Q: What is the target?

A: Ribulose-phosphate 3-epimerase from the Terrabacteria group, possibly just one domain of it.

Q: The target sequence is: MIKIAPSILSADFSRLGEQVEMLEKGGADYIHIDIMDGHFVPNLTFGPIVVKAIRNRTQLPFDVHLMMTNPMDYIDGFFLGRG

The starting minibinder, 86 residues long, is: RPSPPVTLPLDGSARVRLRPGEPLRVRLGRSPRSRAILNLPRVRRPERVRFPMFAPDGTLVEVEARITPRPDGLTAELRSRVLRPQ

Predicted complex (target, then binder):
């Protein structure tokens, strides 16, 4: 079965919860979340508090892609409250 | 090695060939931030899916993908339609 994970990188971050809801209503299967730390890659995106803030806006699973130098230091922050 | 994303113009179309098991990576317009990943496990007959993406300016876009099996992989035909409230 085809599974689709659109990214939130170009969402309107002032309304991120609503933007996540739009992806679910539009037929996404996952929400793709790129976590960049500015060291492993030359961009900086989101931390665990942003992911936690939007967790309850959708029933969809999150496809969290950690692009960071020390991902094990942050796994609990990104996944623990959700599983 | 991951394949480069296919660039899908706004209100446009694109076509790409994929190897077996290769995910489809879509970039909408010219922004690296406007992207989606489709996992295409064992597509054995033509499939058509519709899904949302955000354009570079945050506007909602509907993408339709038609996935056609080939002996050596898949062909993906994509169309995008910018959704604007009226």

Where do they meet?

A: Mainly along the target's first strand, the following loop and a nearby helix. All structures and binding effects here are computed, not measured.

Q: The starting design is our baseline. Its strand residue Phe51 touches target Ile4. Does leucine in place of Phe51 weaken binding?

A: Yes, predicted binding is weaker. Leucine still reaches Ile4, but binder Pro52 loses target Gly27. The larger ring may brace this strand better.

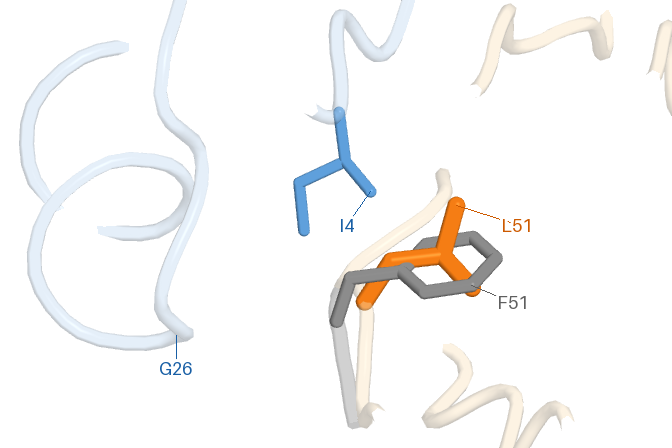
Leucine in place of Phe51 near target Ile4 and Gly26, with the old side chain gray, the new orange and target residues blue. Dashes in these pictures mark polar contacts in a single prediction; the description keeps to bonds found in a majority of the models.

Q: Leu38, on the strand pairing with the target, also contacts target Ile4. Does glutamine there cost anything?

A: Yes, predicted binding falls sharply. No reliable pose emerges, perhaps because a polar amide suits this greasy spot poorly.

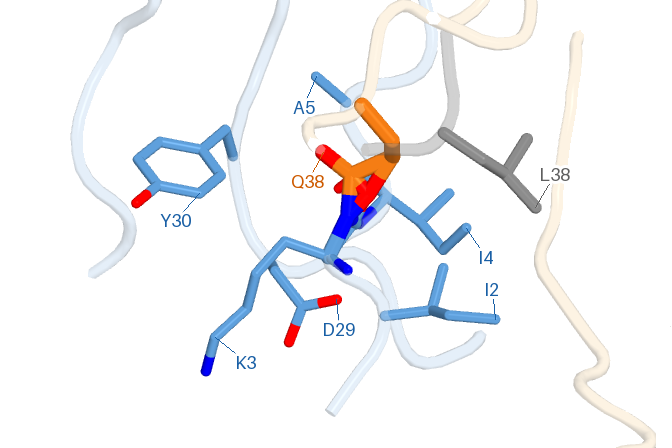
Glutamine in place of Leu38, with target Ile2 through Ala5.

Q: Leu40, further along, meets target Ile2. Does tryptophan in place of both Leu38 and Leu40 improve on the baseline?

A: No, predicted binding declines steeply. The mutant has no dependable pose. Crowding is plausible, though neither mutation can be singled out.

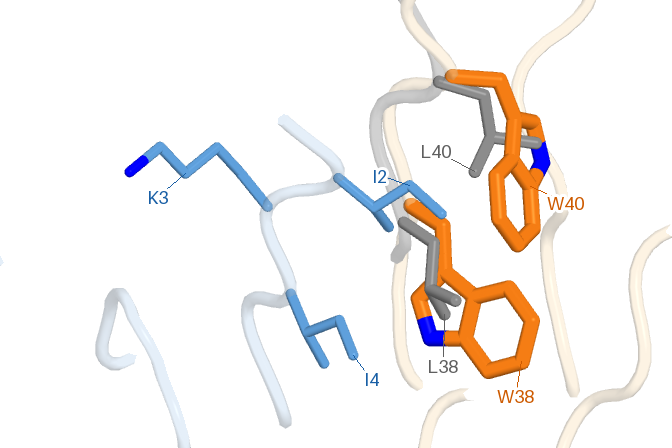
Tryptophan in place of Leu38 and Leu40, with target Ile2, Lys3 and Ile4.

Q: Arg35, on that strand, pairs backbones with target Ser7 and forms a salt bridge to target Asp34. Is isoleucine better or worse?

A: Neither; predicted binding is about equal. The pairing survives, while the salt bridge and binder Ala55's hydrogen bond to target Ser10 disappear. The charge seems dispensable.

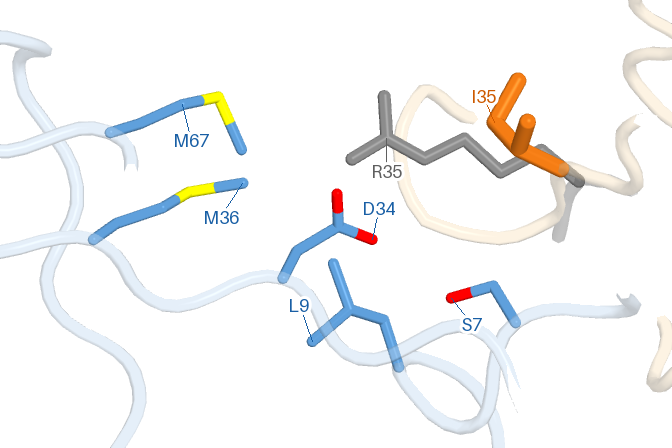
Isoleucine in place of Arg35, with target Ser7 and Asp34.

Q: Asn39 makes a backbone hydrogen bond with target Lys3. How does binding shift with phenylalanine in its place?

A: Upward, by prediction, making this the baseline. The bond stays, and the ring rests against Lys3, probably covering the lysine's hydrocarbon stem.

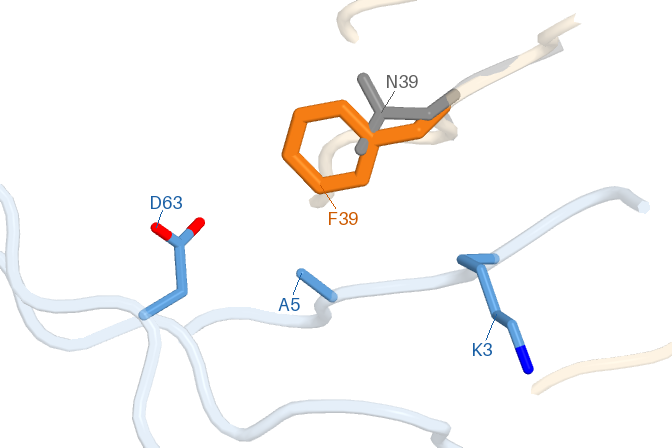
Phenylalanine in place of Asn39, with target Lys3, Ala5 and Asp63.

Q: Pro41 ends that strand against target Met1. Is a mutant with serine in place of Pro41, plus leucine in place of Ile4's neighbour Phe51, weaker?

A: Not weaker, just equivalent in the prediction, so neither is kept. Serine bonds to Met1's backbone, and leucine retains target Ile4, though binder Val49 loses it. Serine may offset leucine's earlier cost, but the baseline has also changed.

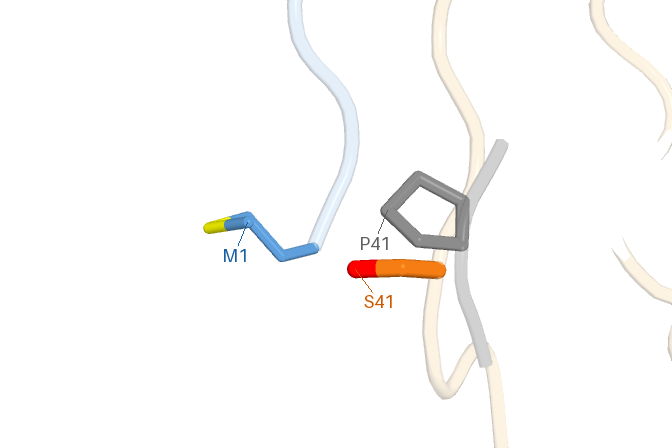
Serine in place of Pro41, with target Met1.

Q: Strand residue Pro52 lies against target Leu23, Gly26 and Gly27. Does valine in its place cost binding?

A: No, it gains predicted binding and joins the baseline. Valine keeps Leu23 and Gly26, drops Gly27, and hydrogen-bonds to Gly26's backbone. Supplying the backbone NH that proline lacks likely helps.

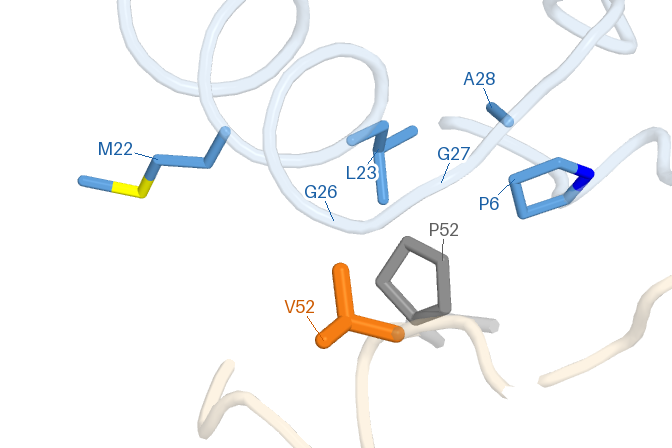
Valine in place of Pro52, with target Leu23, Gly26 and Gly27.

Q: Leu60, on the next strand, touches Met22 in the target's helix. Does methionine improve binding?

A: No, predicted binding is on a par. Methionine, similarly greasy, keeps Met22, while binder Val52 loses target Leu23. The baseline stays.

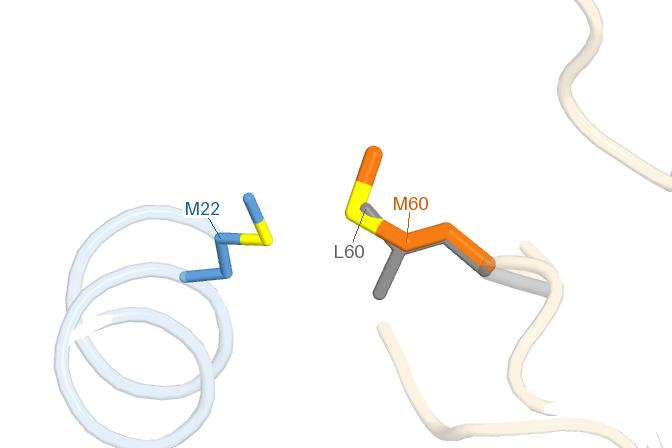
Methionine in place of Leu60, with target Met22.

Q: Leu38 now only grazes target Lys3 and Ile4. Is glutamate in its place better or worse?

A: Worse, as modelled. Glutamate finds no lasting contact. Some contacts form elsewhere, but binder Ser34 and Arg35 lose hydrogen bonds to target Ser10 and Ser7. A charge here may unsettle the strand pairing.

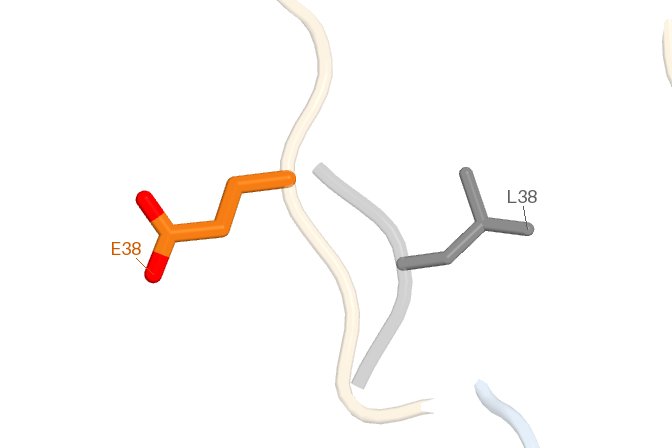
Glutamate in place of Leu38, with the old binder overlaid on the new pose and no target residue near enough to draw.

Q: Strand residue Glu47 rests on target Ile2. How does binding shift with arginine there?

A: It doesn't appreciably, in the prediction. Arginine keeps Ile2, although binder Ile67 loses it. The contact probably uses the side chain's carbons, whatever its charge.

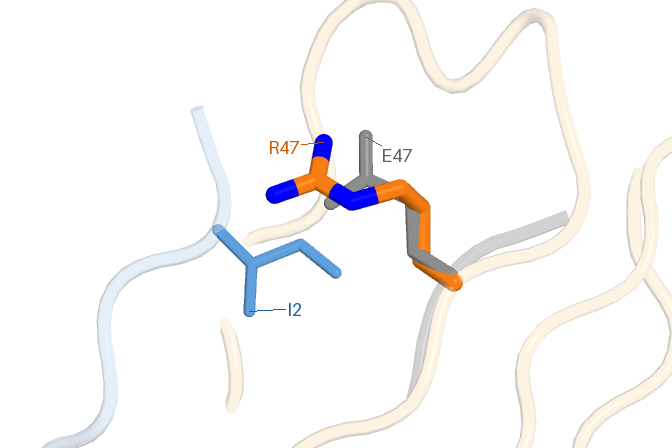
Arginine in place of Glu47, with target Ile2.

Q: Strand residue Phe54 touches target Ser10, Ala11, Gln19 and Leu23, and its backbone bonds to Ser10. Does tyrosine weaken binding?

A: No, it is predicted to be equivalent, and phenylalanine stays. Tyrosine preserves those contacts and adds a hydrogen bond to Gln19's backbone, which perhaps only replaces one to water.

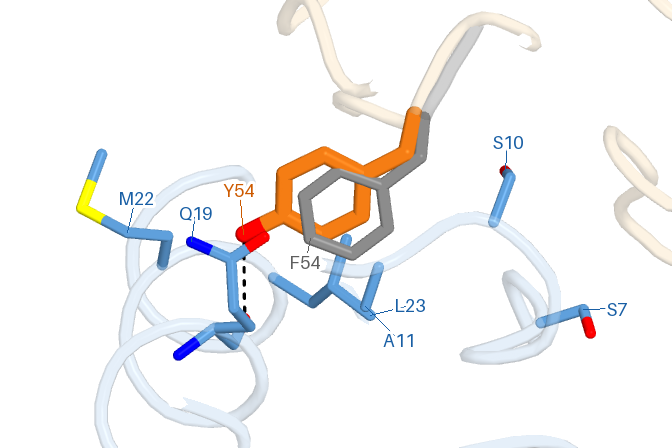
Tyrosine in place of Phe54, with target Ser10, Ala11, Gln19 and Leu23.

Q: Loop residue Arg33 touches target Leu9 and Ser10, bonding to Leu9's backbone. Does glutamate there, with threonine in place of Met1's neighbour Pro41, cost anything?

A: No, predicted binding gains, and both enter the baseline. Glutamate keeps both contacts without the bond, while threonine pairs backbones with target Met1. Binder Leu38, Phe54 and Asp57 gain contacts with target Ile4, Ile8 and Ser10 respectively; binder Val43 and Val52 lose target Ile2 and Leu23. Extended pairing may help, but neither mutation is isolated.

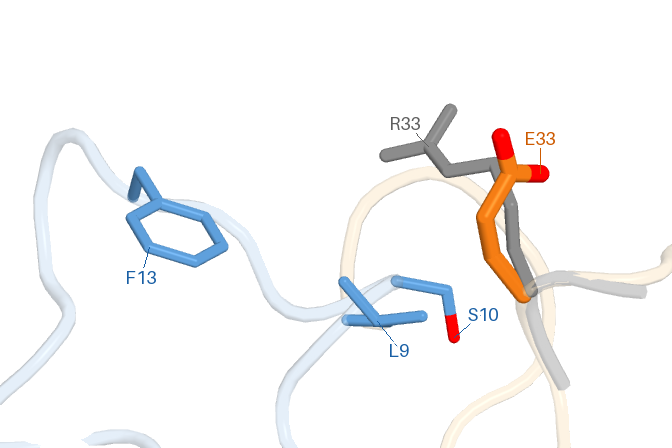
Glutamate in place of Arg33, with target Leu9, Ser10 and Phe13.

Q: Glu33 now touches target Leu9 and Ser10, and loop residue Arg42 brushes target Met1. Do threonine in place of Glu33 and serine in place of Arg42 improve binding?

A: No, predicted binding declines. Threonine hydrogen-bonds to Ser10, but binder Phe54 and Asp57 lose their bonds to it, and serine still hardly reaches Met1. Rearrangement around Ser10 may be responsible, though either mutation could matter.

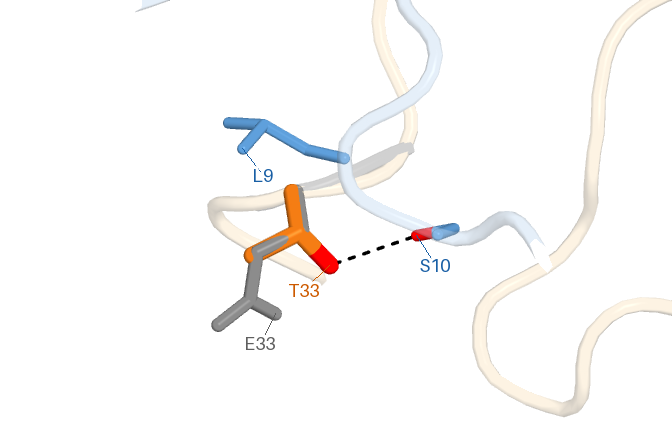
Threonine in place of Glu33, with target Leu9 and Ser10.

Q: Phe54 now contacts target Ile8, Ser10, Ala11, Gln19 and Leu23. Is glutamine in its place better or worse?

A: Worse, by prediction. It hydrogen-bonds to Gln19 but no longer packs against Ile8 or Ser10, and binder Asp57 loses its Ser10 bond. Polar bonds seem a poor substitute for hydrophobic bulk.

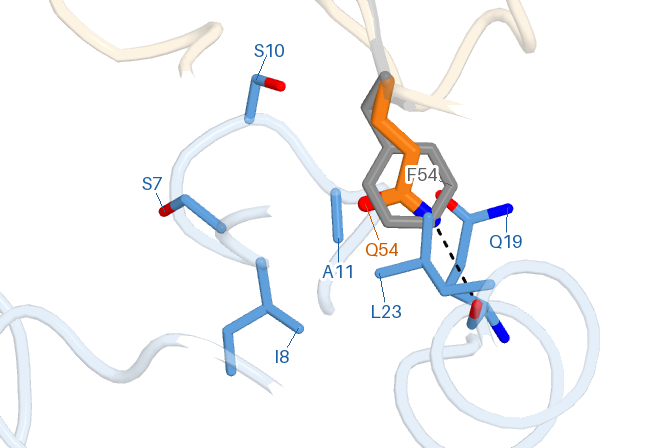
Glutamine in place of Phe54, with target Ile8, Ser10, Ala11, Gln19 and Leu23.

Q: How does binding shift with leucine in place of Phe54, facing the same residues?

A: The prediction shows no real shift, so phenylalanine remains. Leucine touches target Ser10, Ala11 and Leu23 but loses the backbone bond, while binder Gly58 bonds to target Gln19. Hydrophobicity apparently matters more than the ring.

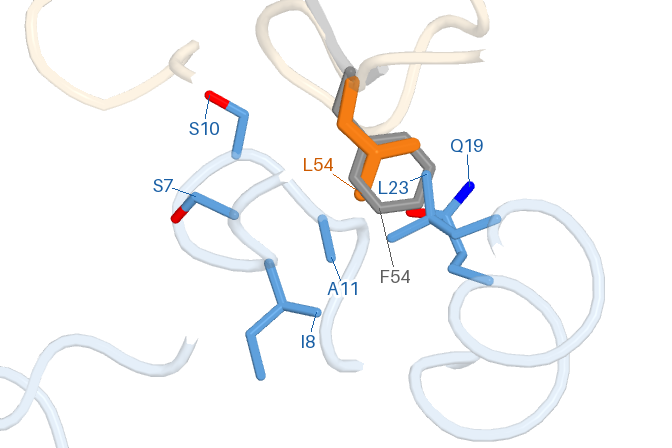
Leucine in place of Phe54, with target Ser10, Ala11, Gln19 and Leu23.

Q: Does glutamate in place of Leu60, beside target Met22, make a weaker binder?

A: Not weaker, just equivalent as computed, and leucine stays. Glutamate still touches Met22, though binder Phe54 loses target Ile8. This position may be exposed enough to tolerate charge.

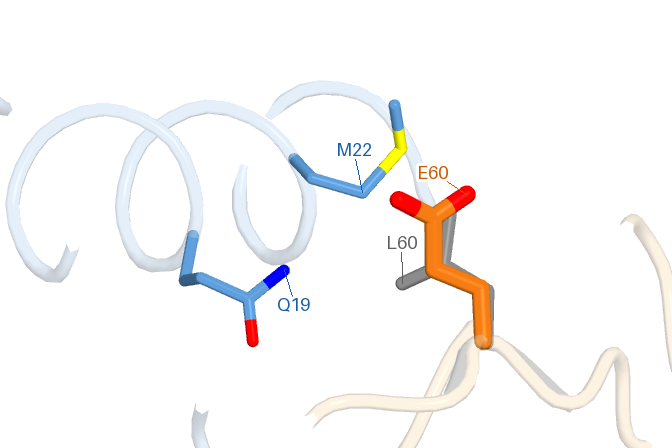
Glutamate in place of Leu60, with target Gln19 and Met22.

Q: Which design is best overall?

A: The one carrying Glu33, Phe39, Thr41 and Val52, predicted to bind far better than the start, with a confidently modelled interface.

Its sequence is: RPSPPVTLPLDGSARVRLRPGEPLRVRLGRSPESRAILFLTRVRRPERVRFVMFAPDGTLVEVEARITPRPDGLTAELRSRVLRPQ

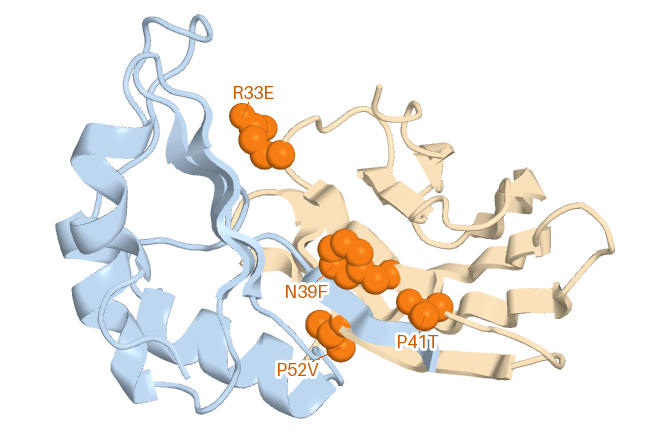
The final complex, target pale blue and binder pale orange, with side chains that differ from the start as orange spheres.

Q: What does this target want from a binder?

A: The predictions favor a paired strand, with binder positions 35, 37, 39 and 41 bonding to the backbone of target Ser7, Ala5, Lys3 and Met1. They favor phenylalanine at 39 over Lys3, and leucine at 38 and phenylalanine at 51 against Ile4. Near the target's helix, they favor valine at 52, bonding to Gly26, and a sizeable hydrophobic residue at 54. Glu33 and Thr41 are supported as a pair, while binder positions 35, 47 and 60 look tolerant.

They disfavor glutamine or glutamate at 38, tryptophans at 38 and 40 together, glutamine at 54, and threonine at 33 combined with serine at 42. An extra side-chain hydrogen bond does not by itself promise better predicted binding.